# Mutating a minibinder against an ABCG25 domain

The target, the ABC transporter domain of Arabidopsis thaliana ABC transporter G family member 25 (ABCG25): QKPSDETRSTEERTILSGVTGMISPGEFMAVLGPSGSGKSTLLNAVAGRLHGSNLTGKILINDGKITKQTLKRTGFVAQDDLLYPHLTVRETLVFVALLRLPRSLTRDVKLRAAESVISELGLTKCENTVVGNTFIRGISGGERKRVSIAHELLINPSLLVLDEPTSGLDATAALRLVQTLAGLAHGKGKTVVTSIHQPSSRVFQMFDTVLLLSEGKCLFVGKGRDAMAYFESVGFSPAF

The starting design, a 70-residue helical minibinder: DDELYDFLEDFFERLEEKADDLDDDEILRAAFEFAEKYKRLREKNPDADDDEILDYLKPEADKMIEELNQ

Co-folded model of the target and the binder:
């Protein structure tokens, strides 16, 4: 992937400048940086969700441009979970399976796919609980995020992009979520790219590759172990 | 609920046939909004026939399909 490095302006602003990087298949990559550093913009660009003349540069998947067919193999988990509060976890994921899985599959196969992802993401104990919202008691924030991830996993994406998936989770829930994501990359061969605002040391150690953003610019891209040496060499102390 | 599943699959099929350019997310959002409305009506009307609730909602589903076709 090779994000853009310039934009035009007259009443416009540059959000990202000069960001270049690559992730290998099956790797777990973190995009780090403070709020407002451009993480969400970069992730949306990588997922093919930015449109318009203000994006320059190239983003390639297997040396090819992003197309509508390529996007069907890319999952995107937004920071805000767009779930329906009156549906249960099971209803939500069954409906995704029925609507997004190929028509050539029987209903029974689709239902089993939903059950499989419910089990894989540790949702079995809450599967009959409504999702809920501020006014309707439902599942926890960690469970909501896992439902959103399951939603995207049902179509068996090769690239999974997540925007701040640990936001709002306590340290234990955040660690467990990142362990699950690492398992998708290392155990299932998926390419996983996630933004994280301030990872703990244990969370940080799970990433294969790190891209550090600040004020729309890439300060570092490389292996996680090399990132710590870089931080020390420039006197930067990330808020882990 | 086989009746709801049949309706949702038909609704999705109709959208795909008529809307070559539609984003899959827009199609899914429409289907989920409909499914949530169905469930709430079912809960408020536990004695109502499933077909009765789906027939009541069918005009709204047809309108959603037309609006998404633009």

The site centred on a hydrophobic stretch of target helix containing V94, F95, V96, L98 and L99. On one side lay the target's basic R100, R103 and R107, and on the other a loop carrying Y84, H86 and L87. Binder helix 1 covered the stretch from F95 toward R103 and R107, while helix 2 ran from R100 across to the loop.

All structures and binding outcomes here were computed, and none was measured in a lab. At each step, a script made a pair of mutations in the best design so far, and the variant was compared with that design.

## Helix 1 and the H86 loop

Step 1 combined Y5→P and R40→M. In helix 1, Y5 had rested against the target's V94, F95, L98 and R107, while R40 in helix 2 had leaned on target H86. The variant was a far poorer predicted binder and could not be placed on the target with confidence. Proline removes the broad aromatic surface and lacks a backbone NH, making it the likelier culprit.

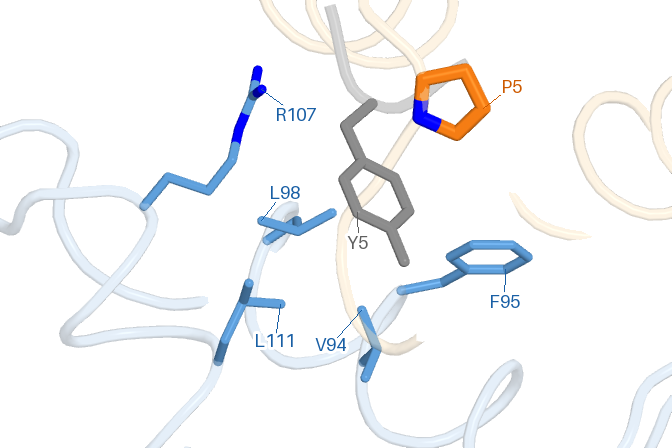
Y5→P, with the variant laid onto the earlier design's pose, beside target V94, F95, L98 and R107 (old side chain gray, new one orange, target residues blue). These views use one predicted model apiece and draw its polar contacts as dashes; the text follows the consensus of the predictions, so the two can differ.

Step 2 paired L22→K, in a loop with no lasting target contact, with K39→L. K39 had touched target H86 and L87, hydrogen-bonded to the H86 backbone and formed a salt bridge with E91. The predicted effect was negative. L39 reached target F95 instead, while binder Y5 traded F95 for L111. A new greasy contact apparently could not replace the lysine's polar bonds.

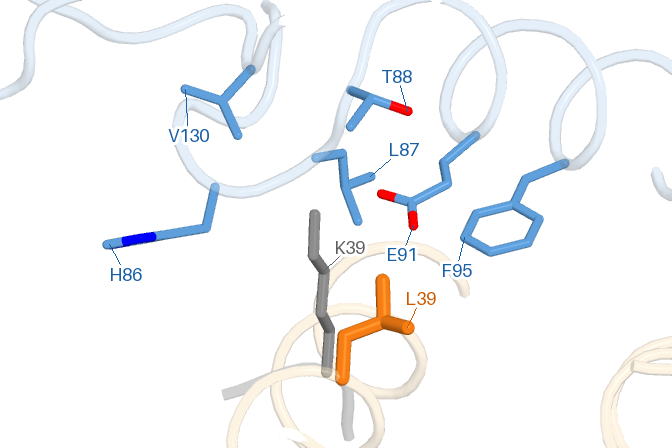
K39→L near target H86, L87, E91 and F95.

## Around R100, R103 and R107

In step 3, E9→I replaced a salt-bridge partner of target R107, and L28→D replaced a leucine lying against target L99 and R100. The pair was predicted to be harmful. I9 only grazed R107. D28 gave up L99 but formed a salt bridge with R100, as did binder D24. These new charge pairs seemingly did not make up for the lost hydrophobic cover and the lost bridge to R107.

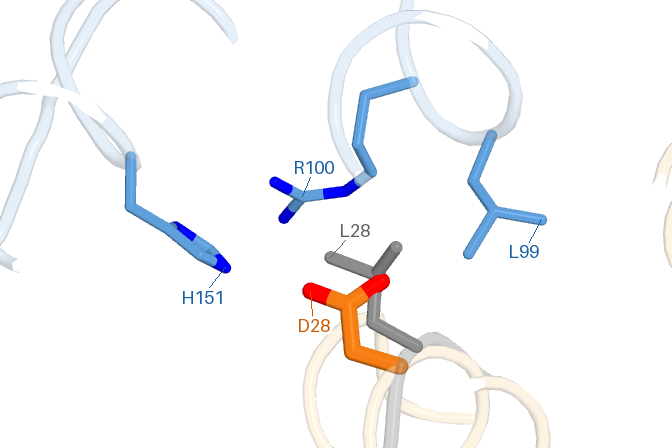
L28→D beside target L99, R100 and H151.

Step 4 tried L28→W at the same L99 and R100 patch, with R40→Y next to target H86. This gave a poorer predicted binder. W28 kept the leucine's contacts and added target V96 and H151, whereas Y40 lost steady contact with the target. Either the ring fitted awkwardly or the loss at H86 outweighed its wider reach.

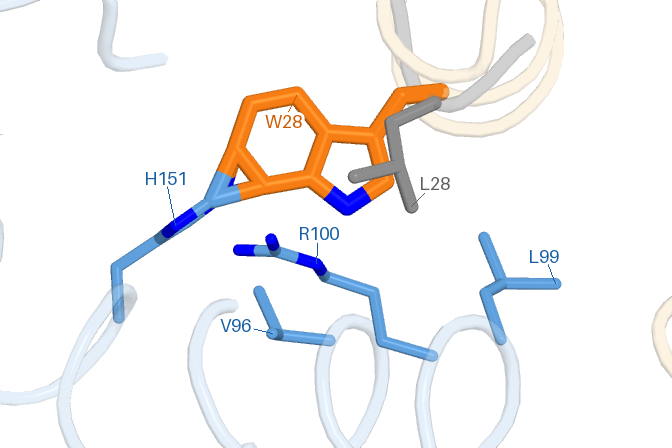
L28→W among target V96, L99, R100 and H151.

Step 5 brought E9→W, at the bridge to target R107, and R29→L, where the arginine had only brushed target Y84. The predicted effect was strongly negative, and no reliable binding arrangement emerged. Swapping exposed charges for hydrophobic groups may have been costly, but there were no trustworthy contacts to confirm it.

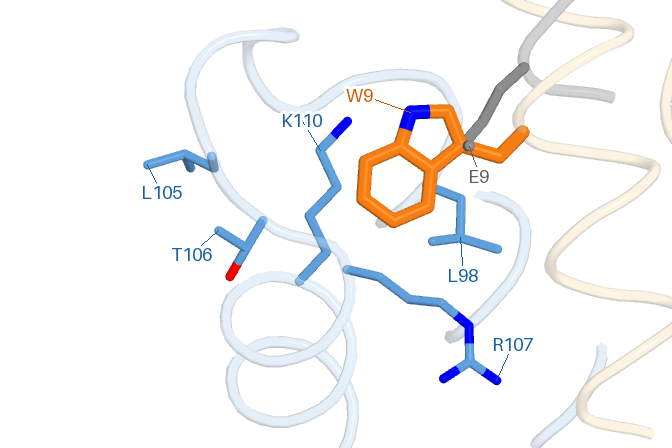
E9→W near target L98, R107 and K110.

Step 6 made L8→R and E13→D in helix 1. L8 had sat against target F95, and E13 had lain along target R103 in a salt bridge. The mutations were predicted to be very harmful, leaving the binder's position uncertain. Arginine probably suited the nonpolar surface badly, and the shorter aspartate may have struggled to reach R103.

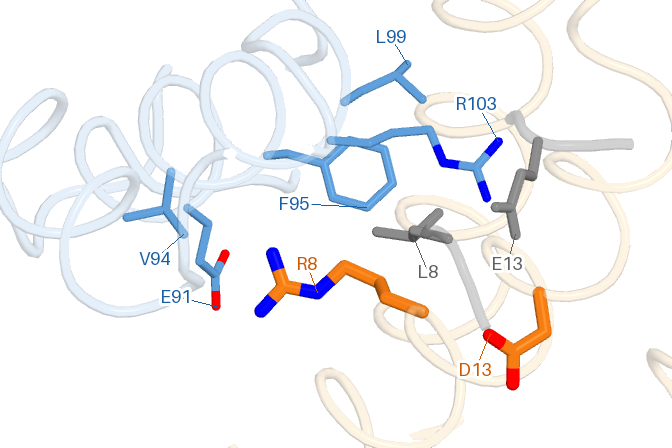
L8→R and E13→D with target V94, F95, L99 and R103.

In step 7, D6→M replaced another salt-bridge partner of target R107, and L28→F returned to the L99 and R100 patch. The result was a poorer predicted binder. M6 hardly met R107, and F28 touched the same residues as leucine had. The design appeared to have surrendered a charge pair and gained nothing from the ring.

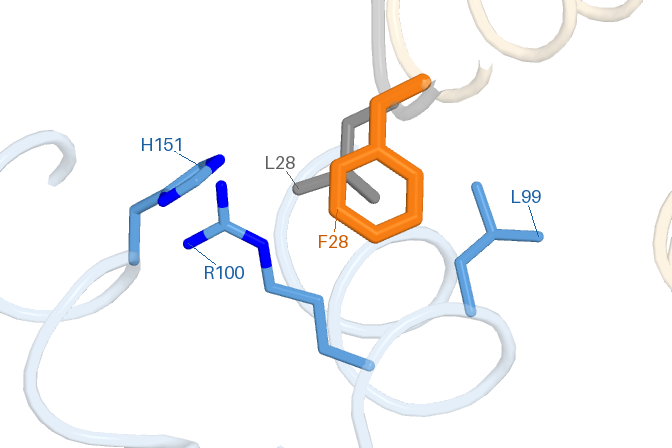
L28→F beside target L99, R100 and H151.

## The face from F95 to Y84

Step 8 combined F32→M with D51→R. From the middle of helix 2, F32 had contacted target Y84, L87, T92, F95 and V96, while D51 in helix 3 had no regular target contact. The predicted effect was positive, and both mutations were carried forward. M32 kept all those partners except L87, which binder E36 now touched, and R51 stayed clear of the target. Flexible methionine may have let helix 2 settle more comfortably, although an indirect effect of the charge reversal could not be excluded.

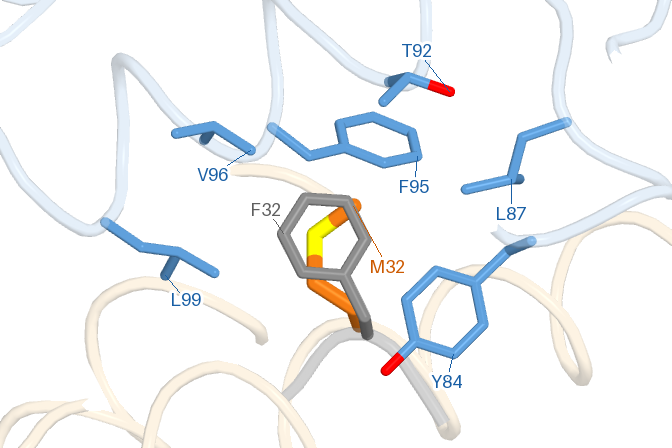
F32→M among target Y84, L87, T92, F95 and V96.

Step 9 introduced L4→H and Y5→Q. L4 had touched target F95, and Y5 had spanned V94, F95, L98 and R107. The variant was a much poorer predicted binder. H4 made no lasting contact and Q5 merely skimmed target E91. Binder F12 picked up F95, but D2 lost its bridge to R107 and E13 no longer lay against R103. Polar side chains seemed unable to hold this end of helix 1 on the hydrophobic patch.

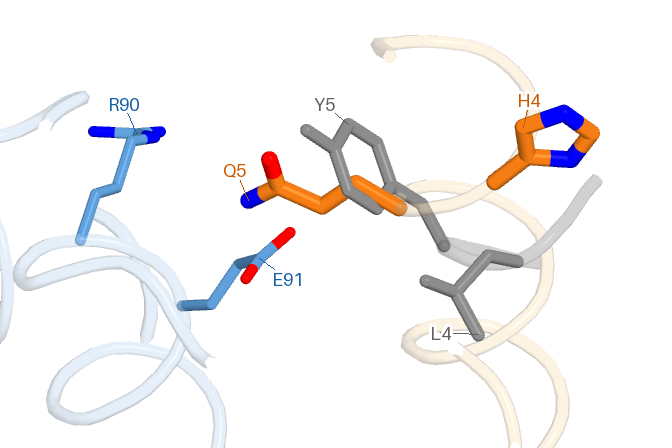
Y5→Q and L4→H near target R90 and E91, with the old binder laid onto the new pose.

Step 10 made F12→Y and E36→D. F12 had rested on target L99, while E36 had touched target Y84, H86 and L87 and hydrogen-bonded to the H86 backbone. Together they were predicted to be helpful, and both joined M32 and R51 in the best design so far. Y12 still rested on L99. D36 let go of L87 but kept the other contacts and gained a hydrogen bond to the H86 side chain. The shorter acid may have been better placed for histidine, though the tyrosine could also have contributed.

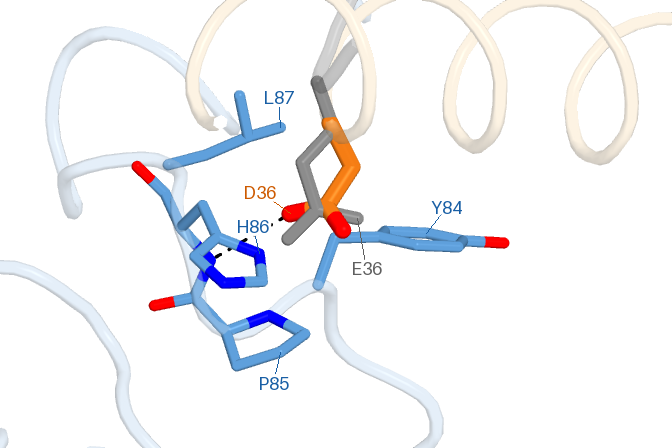
E36→D beside target Y84, P85, H86 and L87.

Step 11 revisited L4→H, at target F95, together with L28→F, where the leucine now touched target V96, L99 and R100. The predicted effect was negative. H4 left F95 and only grazed E91. F28 added target H151 and binder L8 reached L99, but M32 lost V96, suggesting that the ring had crowded its neighbour. The drop was milder than in step 9, hinting that losing Y5 had mattered there.

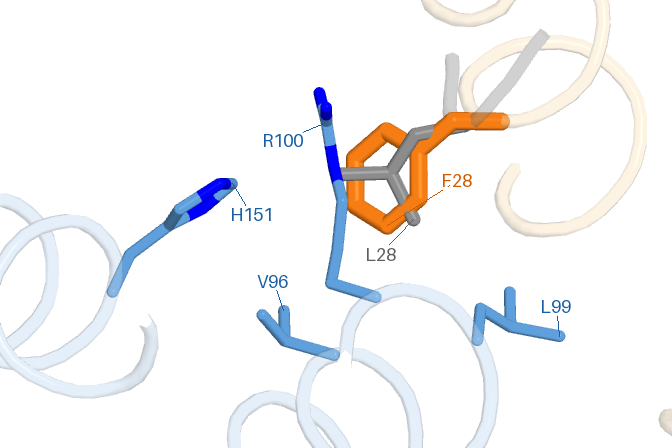
L28→F among target V96, L99, R100 and H151.

## Along L98 and L99

Step 12 paired E9→P, at the R107 salt bridge, with A31→G, where the helix 2 alanine had lightly touched target L99. This was predicted to be severely harmful. P9 just brushed target L98, and G31 remained marginal at L99. Binder M32 gained L99, but D2 lost its bridge to R107 and Y5 lost L98. Proline and glycine both destabilize helices, so the damage probably went beyond the missing charge.

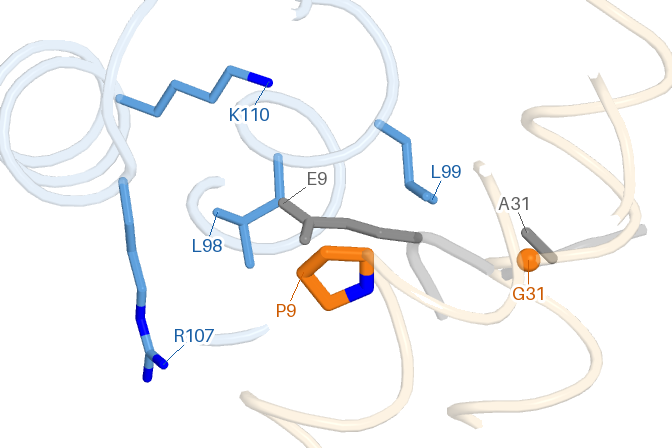
E9→P and A31→G with target L98, L99, R107 and K110.

In step 13, Y12→L altered the contact with target L99, and R40→T the contact with target H86. A far poorer predicted binder resulted. L12 still met L99, now joined by binder A31, but T40 scarcely reached H86. Binder E13 lost its bridge to R103, and D36 lost its bond to the H86 side chain. The smaller residues may have loosened both flanks of the interface.

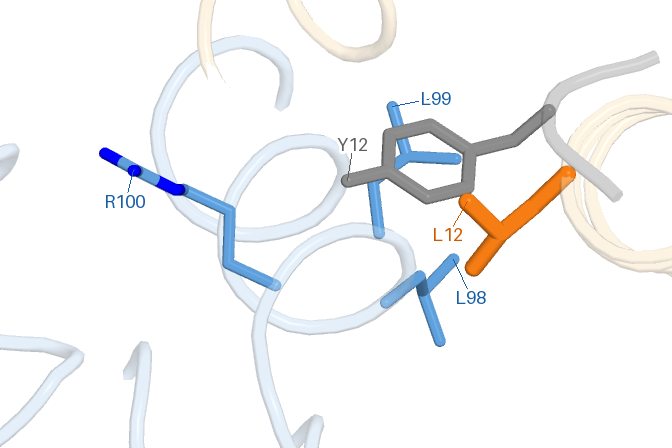
Y12→L beside target L98, L99 and R100.

Step 14 tried L8→W against target F95, along with R29→I, where the arginine had come to rest on target L82. The predicted effect was sharply negative, with no dependable placement of the binder. Tryptophan may have been too bulky for the leucine's space, and β-branched isoleucine may have been a poor substitute for a long, flexible arginine.

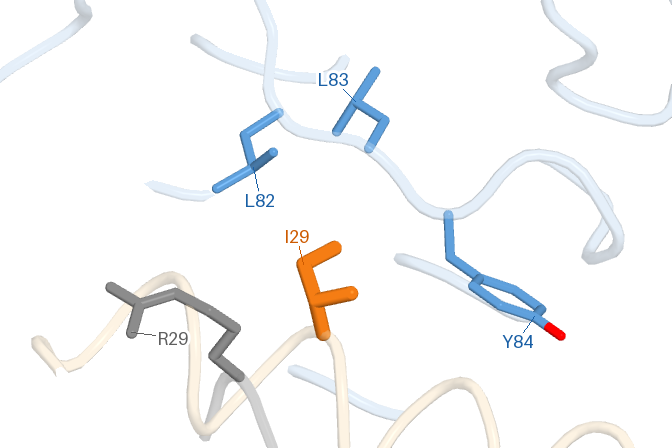
R29→I near target L82, L83 and Y84.

Step 15 combined L8→K, at target F95, with E13→P, at the R103 salt bridge. The variant was again a much poorer predicted binder. Neither new residue held a target contact, and binder E9 lost its bridge to R107. Helix 2 also rearranged: L28 reached F95, R29 made a backbone hydrogen bond with Y84, and M32 exchanged T92 and V96 for L87. A charge facing the hydrophobic patch and a mid-helix proline plausibly shifted the whole binder.

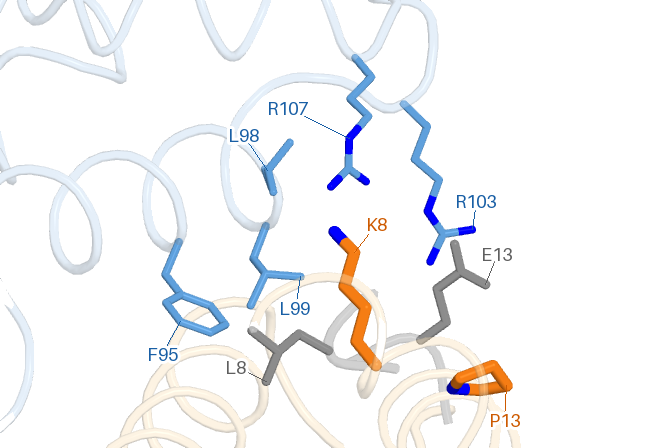
L8→K and E13→P with target F95, L99, R103 and R107.

Step 16 made E9→A and E16→F, replacing acids that had paired with target R107 and R103, respectively. These mutations were predicted to be harmful. A9 only skimmed L99, and F16 found no steady partner. Binder L8 gained L99 and A35 gained L87, but Y5 lost V94 and F95, and D6 lost its bridge to R107. The acids may have helped keep helix 1 aligned as well as matching the target's charge.

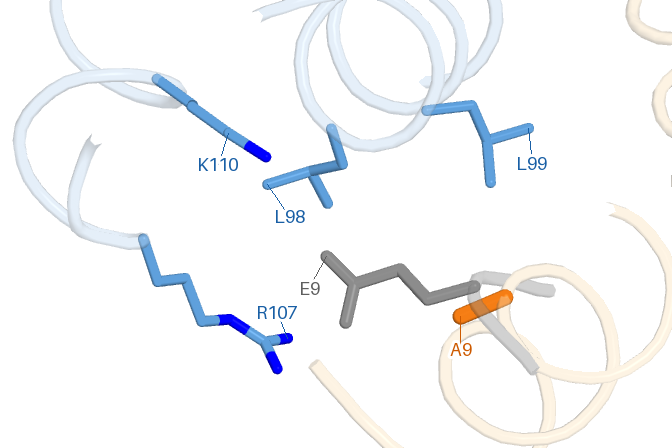
E9→A near target L98, L99, R107 and K110.

Step 17 brought L8→F, at target F95, and Y12→R, at target L99. The predicted effect was negative. F8 covered both F95 and L99, while R12 touched L99 and R103 and hydrogen-bonded to the backbone of target L98, L99 and L101. Binder Y5 gained L111 and A31 gained L99, though L28 lost R100. R12 also came close to the target's K110, and repulsion between these positive charges may have outweighed the added contacts.

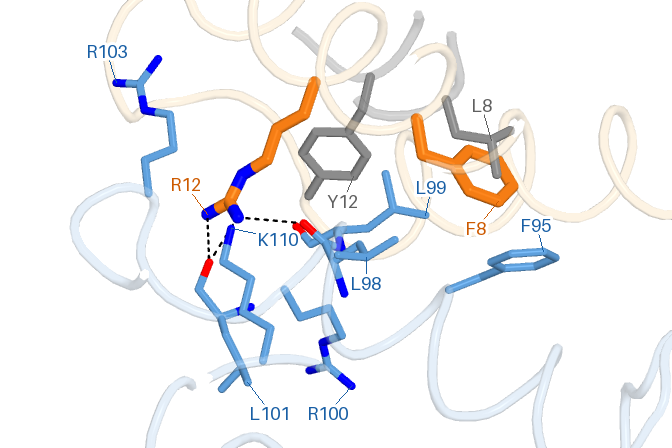
Y12→R and L8→F with target F95, L98, L99, L101, R103 and K110.

## The rim at H86

Step 18 made R40→H and E43→D in helix 2. R40 had leaned on target H86, which E43 had only brushed. The pair was predicted to be harmless but offered no clear gain, so it was not kept. H40 stayed against H86 and added a hydrogen bond, while D43 remained peripheral. Histidine could apparently stand in for arginine at this edge.

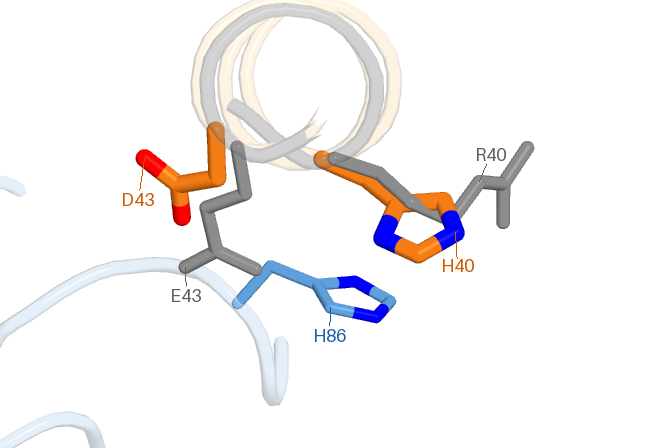
R40→H and E43→D beside target H86.

## What the target wants from a binder

The best design overall came from step 10 and carried F12→Y, F32→M, E36→D and D51→R. It was a far better predicted binder than the starting design, with a confidently modelled interface.

Its sequence: DDELYDFLEDFYERLEEKADDLDDDEILRAAMEFADKYKRLREKNPDADDREILDYLKPEADKMIEELNQ

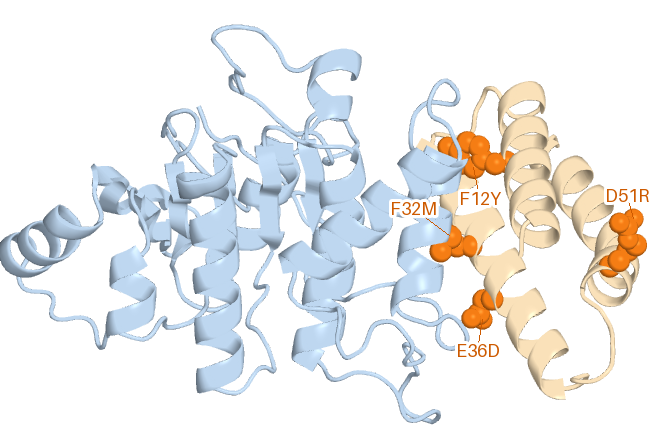
The whole final complex, with the target in pale blue, the binder in pale orange and the side chains that differ from the start as orange spheres.

Because mutations came in pairs, the preference at any single position remains an inference. The predictions favor a snug hydrophobic centre over the target's V94, F95, V96, L98 and L99. In the binder, that means leucine at 4, 8 and 28, tyrosine at 5, an aromatic ring at 12 and flexible methionine at 32.

Around this centre, they favor complementary polar groups. Binder D2, D6 and E9 pair with target R107, E13 and E16 with R103, and D25 with R100. At the target's loop, they favor a short acid at binder position 36 to bond with H86, lysine at 39 to reach E91, and arginine or histidine at 40 to stay against H86.

The predictions disfavor polar or charged residues on the hydrophobic patch, larger rings at 8 and 28, and loss of the acids facing the arginines. They also argue against positive charge near target K110 and against proline or glycine in the binding helices.